# Minibinder substitutions against a gammaproteobacterial toxin

The target is a toxin from Gammaproteobacteria, possibly a single domain of a larger protein. Its binding site is a largely hydrophobic strand surface, bordered by a helix and by loops that mix charged and nonpolar residues.

Target sequence: MTDNAALYHLSVHAKQDLIQIRHYSKLNWGEIKAQRYLNILKQTLSFLALNPALGKKRIELGDDVFSFPCESHIIYYIKHHSNIVILAALHKRMVPKNHLSNER

The starting design is a helical minibinder of 63 residues: MSVEEIVKRRVRRFYENRKEGSPTPEEAIRIIAAVEYIRSGKSYEELYEIAKKAFEELEAEDQ

The two are predicted to dock like this:
Amino acid sequence: MTDNAALYHLSVHAKQDLIQIRHYSKLNWGEIKAQRYLNILKQTLSFLALNPALGKKRIELGDDVFSFPCESHIIYYIKHHSNIVILAALHKRMVPKNHLSNER
Amino acid sequence: MSVEEIVKRRVRRFYENRKEGSPTPEEAIRIIAAVEYIRSGKSYEELYEIAKKAFEELEAEDQ
């Protein structure tokens, strides 16, 4: 991510997660709301890069792995050298199952 | 300790401490494999399969 390359890095799968989140959000809420939601997620990633210790430790997933909730998603990241690497942005299980499946 | 043993131990720890919600087992397998890919540089696909197999074996034992 060019805007924050020095602060955080997106793993391949985290990048794919964000693309899928944008696609789903656009289909269900429209482009403007999707963009706002993505901006909130990216602002949170930047915040975590500057404050990596604020997440919840997730030792069962790996040493220096943390999680942090953001809206309808949970951000998973690892401290790696002097930066963070975003491992995933995963949906919380508070959204009804039928809401996520091809509801048009 | 080998990378394979590290992955299996992480999967066991997740399994023993798993809670309803996030991450699901599928999501955790992705994350565990990604962590070890970053740390070791070994193939993500191999690490994923090791983690997936380890989780499935734990489920089978829990029958």
């Amino acid at each position: 991510m060019t805007d924050n390359a020095a602060l955080y890095h997106l793993s391949v799968h985290a990048k794919q997660d964000l693309i899928q989140i944008r696609h789903y959000s656009k289909l269900n809420w429209g482009e403007i709301k999707a963009q706002r939601y993505l901006n909130i997620l990216k602002q949170t990633l930047s915040f975590l890069a500057l404050n990596p210790a604020l997440g919840k430790k997730r030792i069962e997933l790996g040493d220096d792995v943390f999680s942090f909730p953001c809206e309808s998603h949970i951000i998973y990241y690892i401290k790696h050298h002097s930066n963070i690497v975003i491992l995933a942005a995963l949906h919380k299980r508070m959204v009804p199952k039928n809401h996520l499946s091809n509801e048009r | 300790m080998s990378v394979e043993e590290i992955v299996k131990r992480r999967v066991r720890r997740f399994y023993e401490n798993r809670k309803e919600g996030s991450p699901t087992p599928e999501e955790a397998i992705r994350i565990i494999a990604a962590v070890e890919y970053i740390r070791s540089g070994k193939s993500y696909e191999e690490l994923y399969e090791i983690a997936k197999k380890a989780f499935e074996e734990l489920e089978a034992e829990d029958q």

On the target, the strands present Val65, Tyr76, Ile78, His80, Val85, Leu87, Ala88 and Leu90, and the helix presents His13 and Asp17. One loop runs from Arg58 to Asp63, and another carries Arg93 and Val95.

All structures and outcomes here are computed predictions, with no experiment behind them. Each candidate is made from and compared with the parent, the best design so far.

## 1. Y15H

Replacing Tyr15 in the binder's first helix with histidine leaves predicted binding essentially unchanged. Neither ring makes steady contact with the target, which probably explains the indifference. The starting design remains the parent.

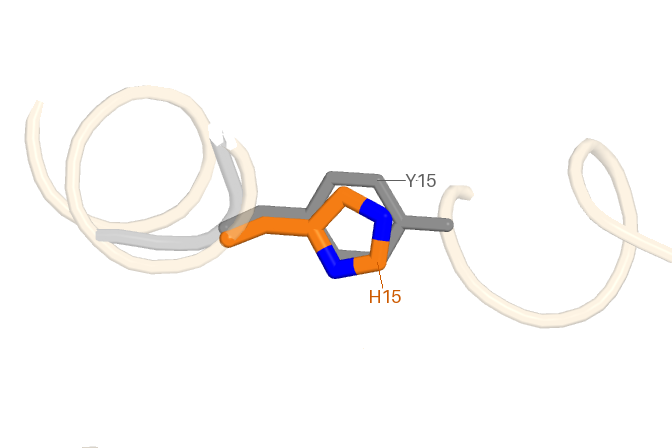
Y15H, with the old side chain gray and the new one orange; target residues, blue in close-ups, are too distant to appear here. Dashes in these pictures mark polar contacts in a single prediction; the text follows the consensus of the predictions, so the two can differ.

## 2. F14W and E27T

With F14W in the first helix and E27T in the second, the modelled interaction stays about as strong, and neither substitution is kept. Binder Phe14 lies against target Glu60 and Leu61, whereas tryptophan meets only Glu60. Threonine at 27 preserves the glutamate's contact with target Leu90 and adds Tyr76.

Nearby, binder Ile31 trades target Ala88 for Leu87, and binder Pro23 leaves target Tyr76. These gains and losses may roughly cancel.

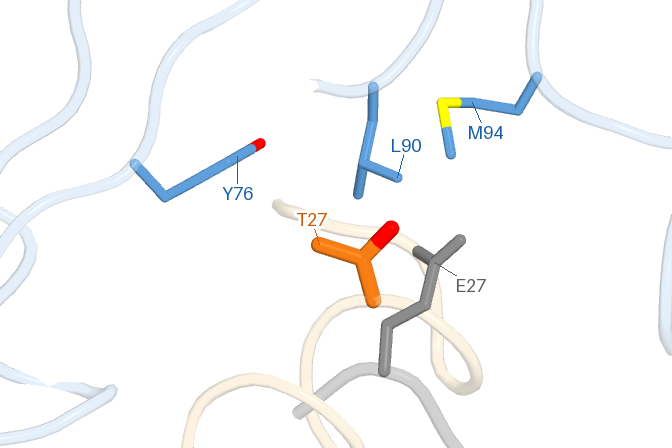
E27T beside target Tyr76, Leu90 and Met94.

## 3. I31L

I31L, in the second helix, is predicted to diminish binding. Binder Ile31 sits among target Leu61, Tyr76 and Ala88. Leucine keeps the first two but meets Leu87 in place of Ala88, and binder Pro23 loses target Leu61. The isomers share size and hydrophobicity, so the likely issue is shape: isoleucine branches closer to the backbone. The parent keeps Ile31.

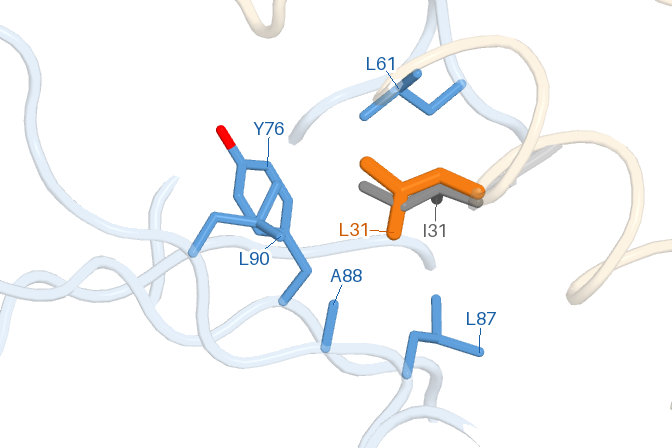
I31L among target Leu61, Tyr76, Leu87, Ala88 and Leu90.

## 4. R30L

The modelled interaction gets much weaker with R30L in the second helix. In the parent, binder Arg30 forms a salt bridge with target Asp17; with leucine, the binder cannot be placed reliably. A short hydrocarbon cannot pair with a carboxylate, suggesting that the bridge helps hold the binder in position. Arg30 stays.

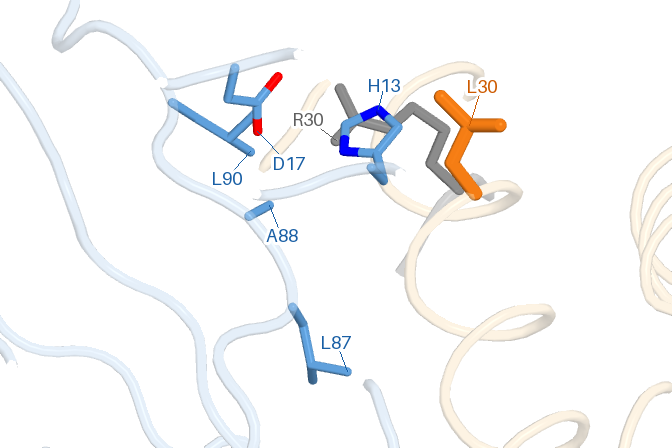
R30L with target His13, Asp17 and nearby strand residues.

## 5. G21Y

G21Y, in the loop between the binder's first two helices, is predicted to boost binding. Glycine only grazes target Arg93, while tyrosine rests against target Met94. Aromatic rings pack well with methionine, and the gain plausibly comes from covering surface that glycine cannot reach. This candidate becomes the parent.

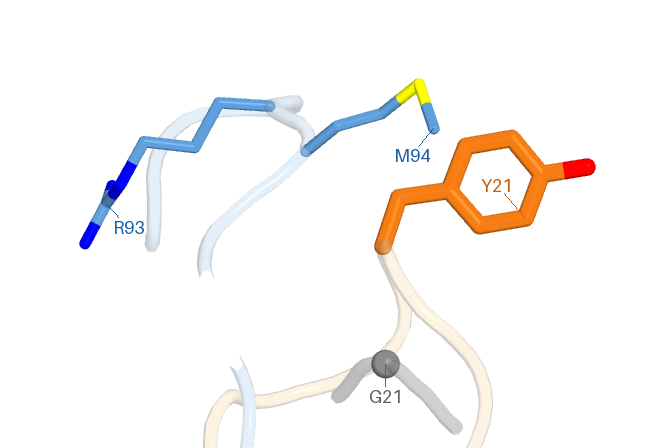
G21Y beside target Arg93 and Met94.

## 6. F14N and I38R

Predicted binding is greatly reduced when F14N in the first helix accompanies I38R in the second. Asparagine retains the phenylalanine's contact with target Glu60. Binder Ile38 lies against target His80 and Val85, whereas arginine meets Ile78 and Val85. Binder Val35 loses target Ile78 and Leu87, although binder Pro23 gains target Leu90.

A long, charged side chain may disrupt packing on these hydrophobic strands, but losing the ring at 14 could also contribute. Both substitutions are dropped.

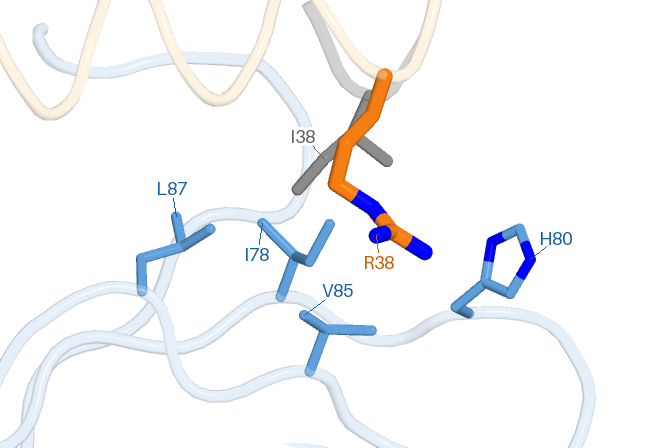
I38R near target Ile78, His80, Val85 and Leu87.

## 7. V35T

V35T in the second helix makes the modelled interaction far weaker. Valine nestles against target Ile78 and Leu87; threonine contacts target Val65 instead. The side chains are similar in shape, but threonine has a hydroxyl in place of a methyl group. Burying that hydroxyl among hydrocarbons is probably costly, and the parent retains valine.

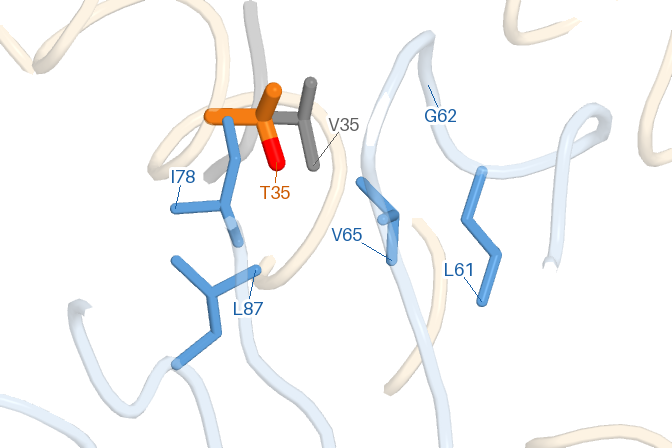
V35T with target Leu61, Gly62, Val65, Ile78 and Leu87.

## 8. I31V

Shortening binder Ile31 to valine is predicted to diminish binding sharply. Of its target partners Leu61, Tyr76 and Ala88, only Leu61 remains, and the binder shifts on the target. Valine preserves the branch near the backbone but lacks one carbon, so reach appears to matter as well as shape. The substitution is discarded.

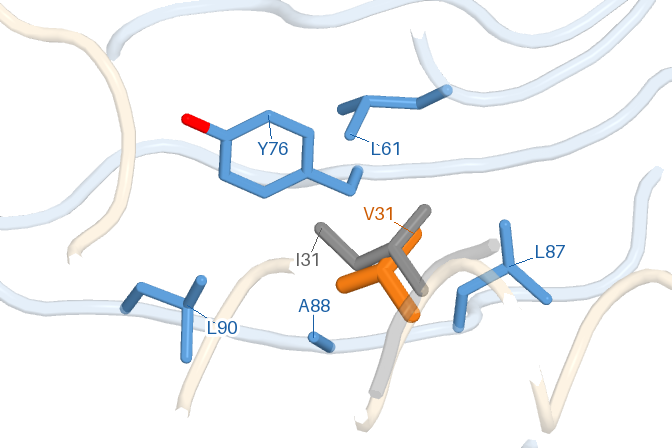
I31V among target Leu61, Tyr76, Leu87, Ala88 and Leu90.

## 9. T24S and I31E

Combining T24S in the loop with I31E in the second helix greatly reduces predicted binding. No dependable bound arrangement emerges. Binder Thr24 has no steady target contact in this parent, while Ile31 sits against target Leu61, Tyr76 and Ala88. A carboxylate in that hydrophobic patch is the likelier cause, though the pair does not isolate it. Neither substitution is kept.

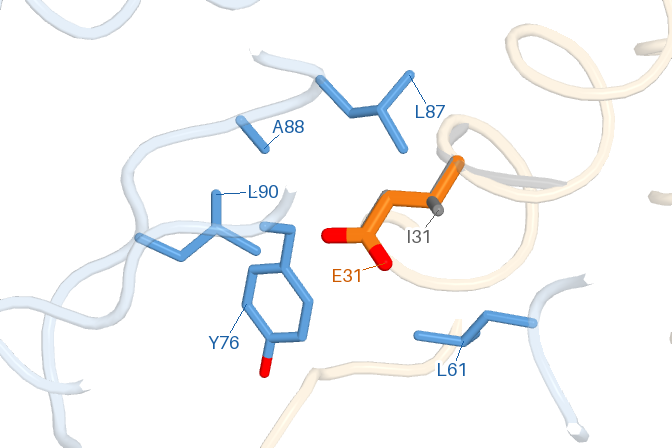
I31E, with the candidate laid onto the parent's pose, near target Leu61, Tyr76 and Ala88.

## 10. S22D and P23D

The adjacent loop substitutions S22D and P23D leave the modelled interaction much weaker. In the parent, binder Ser22 brushes target Arg58 and Tyr76, and binder Pro23 rests on target Leu61 and Tyr76. With the aspartates, the binder's placement becomes uncertain.

Proline both stiffens a loop and offers a nonpolar ring. Losing those properties, adding neighbouring negative charges, or both could be responsible. The parent stands.

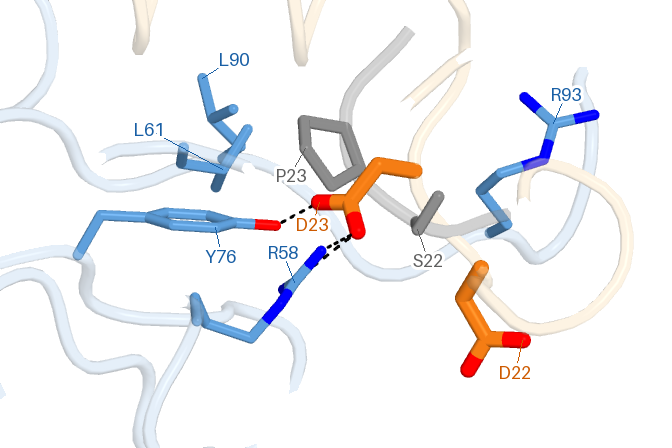
S22D and P23D with target Arg58, Leu61, Tyr76, Leu90 and Arg93.

## 11. E27Q

Predicted binding is about unchanged by E27Q in the second helix. In this parent, binder Glu27 lies against target Leu90 and forms a salt bridge with target Arg93. Glutamine keeps the packing without the bridge, and binder Lys19 comes near the like-charged target Lys56. The charge at 27 therefore seems dispensable, but with no gain, glutamate stays.

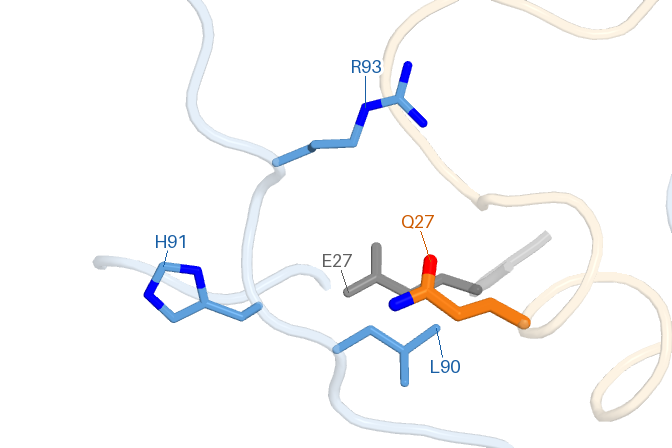
E27Q beside target Leu90, His91 and Arg93.

## 12. E27V and I31L

Together, E27V and I31L in the second helix are predicted to diminish binding severely. Valine at 27 keeps target Leu90 and adds Met94, but loses the bridge to Arg93. Leucine at 31 keeps target Leu61 and Tyr76 but loses Ala88. The binder shifts, its Arg13 leaving target Ile59 and its Pro23 leaving target Leu61.

I31L is unfavourable alone in candidate 3, so it probably explains part of the loss, and valine may add to it. Neither is carried forward.

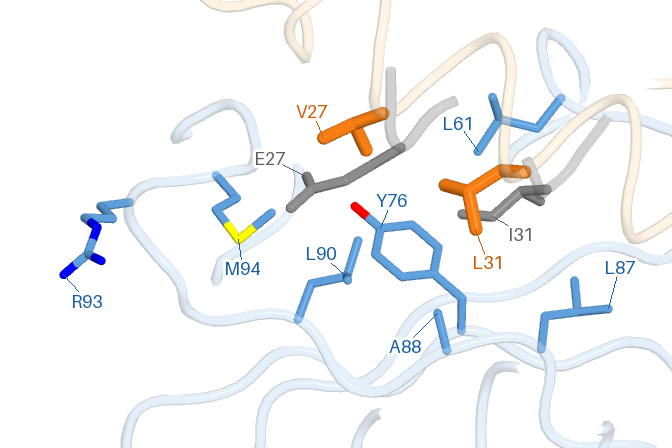
E27V and I31L with target residues including Leu61, Tyr76, Ala88, Leu90, Arg93 and Met94.

## 13. R30Q

With R30Q, the modelled interaction becomes far weaker. Binder Arg30 lies against target His13 while pairing with Asp17; the shorter, neutral glutamine only skims His13. Since leucine also fares poorly here, the position seems to need positive charge, long reach or both, and polarity alone is not enough. Binder Pro23 also loses target Leu61. Arginine is retained.

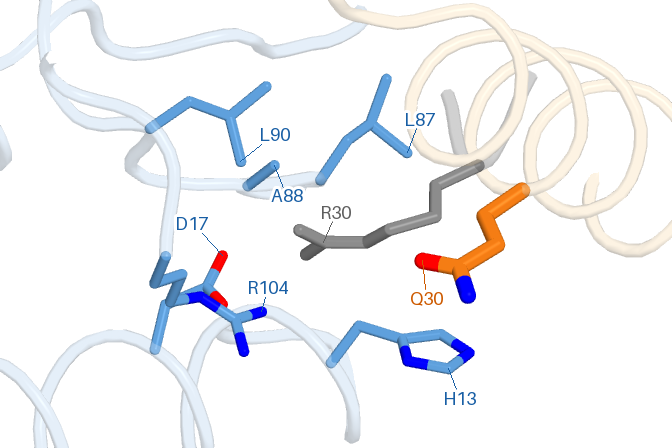
R30Q with surrounding target residues, including His13 and Asp17.

## 14. R13K and R39K

Predicted binding is improved by R13K in the first helix together with R39K in the second. Binder Arg13 contacts target Ile59 and Glu60, while lysine keeps only Glu60. At 39, a salt bridge with target Asp64 gives way to glancing contact with Asp63 and Ile78. The bridge from binder Glu27 to target Arg93 also disappears.

The gains lie elsewhere: binder Arg10 now hydrogen-bonds to the backbone of target Ile59 and lies against Leu61. The slimmer lysines may let it settle onto this loop while preserving the binder's charge, but neither can be credited separately. Both join Tyr21 in the new parent.

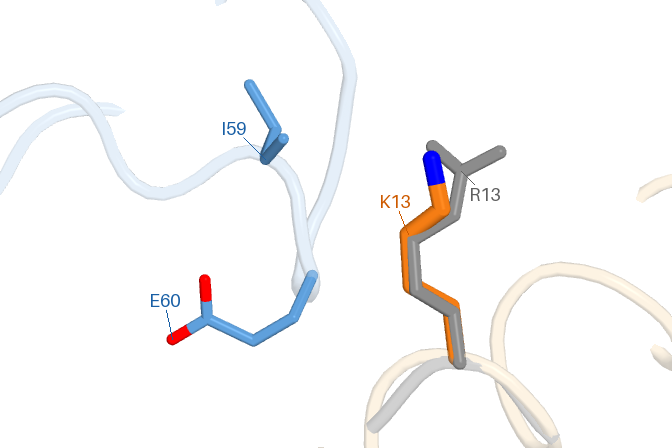
R13K beside target Ile59 and Glu60, with the old binder laid onto the new pose.

## 15. E27A

Trimming binder Glu27 to alanine reduces predicted binding. Both residues contact target Leu90, and binder Thr24 even gains target Met94, so the contacts do not readily explain the loss. Given that glutamine is tolerated, as is threonine alongside F14W, alanine may simply cover too little surface. It is not kept.

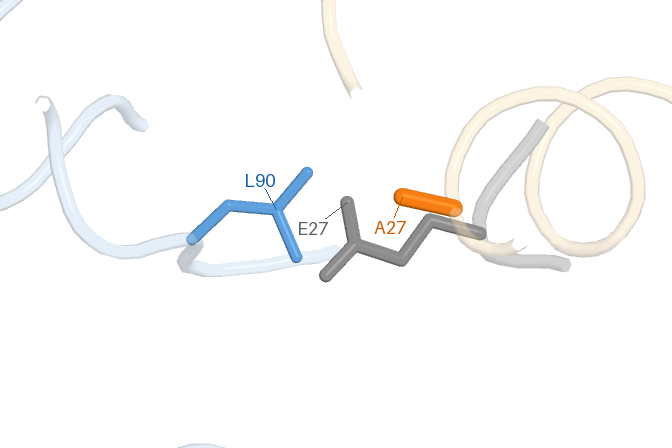
E27A next to target Leu90.

## 16. T24E and I38L

The modelled interaction gets weaker with T24E in the loop and I38L in the second helix. Binder Thr24 touches target Arg93 in this parent, but glutamate finds no steady partner despite its complementary charge. Leucine at 38 keeps target Val85 and loses His80. Binder Val35 loses target Leu87, and binder Pro23 moves from target Leu61 to Leu90.

As in candidate 6, replacing Ile38 coincides with poorer packing by Val35, although either substitution could cause the decline. Both are dropped.

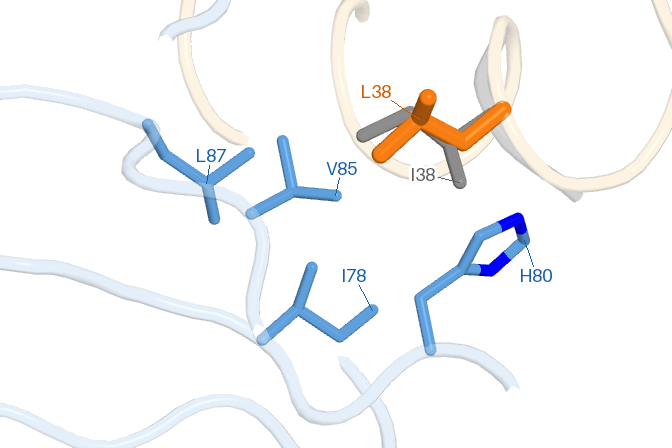
I38L near target Ile78, His80, Val85 and Leu87.

## 17. R30N and V35W

R30N with V35W, both in the second helix, is predicted to diminish binding greatly. The binder has no reliable placement. Asparagine cannot reproduce the salt bridge to target Asp17, and tryptophan may be too bulky for valine's place against target Ile78 and Leu87. Losing Arg30 is very costly by itself in other candidates, so this pair says little about tryptophan alone. The parent is retained.

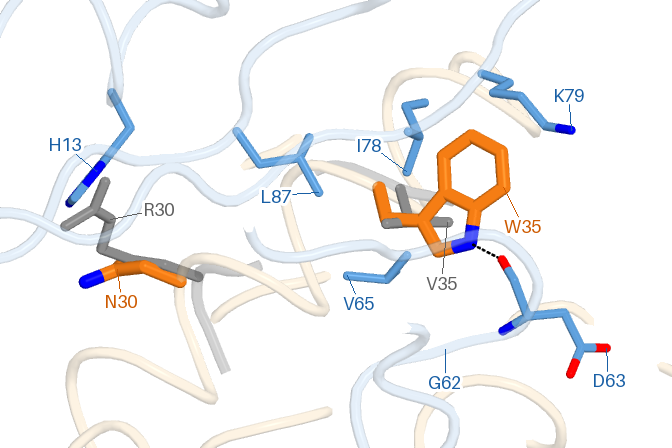
R30N and V35W with target residues including His13, Val65, Ile78 and Leu87.

## 18. I31L

On the parent carrying Lys13, Tyr21 and Lys39, I31L again reduces predicted binding. Leucine keeps target Tyr76 and gains Leu87, but loses Leu61 and Ala88, while binder Val35 picks up target Val65. A similar result in different backgrounds supports the inference that this patch fits isoleucine's shape. Ile31 stays.

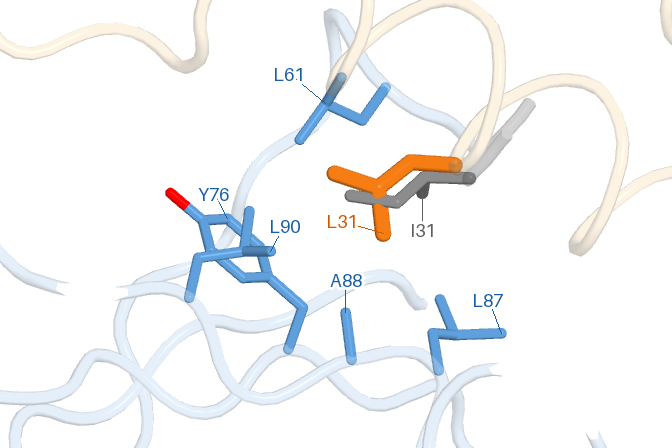
I31L with target Leu61, Tyr76, Leu87, Ala88 and Leu90.

## The resulting design

The best design is candidate 14, which differs from the start by R13K, G21Y and R39K. Its predicted binding is much improved over the starting design, and its interface is modelled with confidence.

Final sequence: MSVEEIVKRRVRKFYENRKEYSPTPEEAIRIIAAVEYIKSGKSYEELYEIAKKAFEELEAEDQ

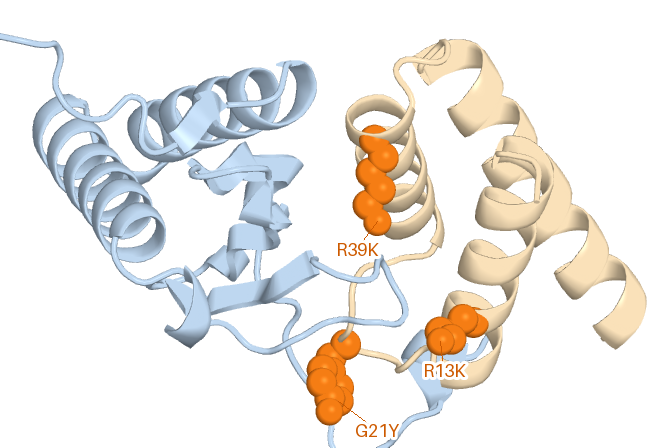
The final complex, with the target pale blue, the binder pale orange and the side chains that differ from the start as orange spheres.

## What this target wants from a binder

The predictions favour a closely fitted hydrophobic face on the binder's second helix. Ile31 spans target Leu61, Tyr76 and Ala88, and leucine and valine are both poorer there. Position 35 suits a small nonpolar residue such as valine against target Ile78 and Leu87. Isoleucine also appears preferable at 38, against target His80 and Val85, though that evidence comes only from paired substitutions.

Beside this face, the models strongly favour binder Arg30 reaching target Asp17. Other salt bridges seem less important: binder position 27 can lose its charge and still cover target Leu90, although alanine falls short.

Around the edges, predicted binding benefits from a tyrosine at 21, which meets target Met94 when introduced and Val95 in the final model. It also benefits from the lysine pair at 13 and 39, accompanied by binder Arg10 engaging the target loop from the Ile59 backbone to a salt bridge with Asp63. Binder Pro23, against target Leu61 and Tyr76, is probably worth preserving.

The predictions argue against polar or charged groups on the hydrophobic face, shorter neutral replacements for Arg30, and paired aspartates at binder positions 22 and 23. At positions 31 and 35, even the conservative substitutions tried are expected to cost binding.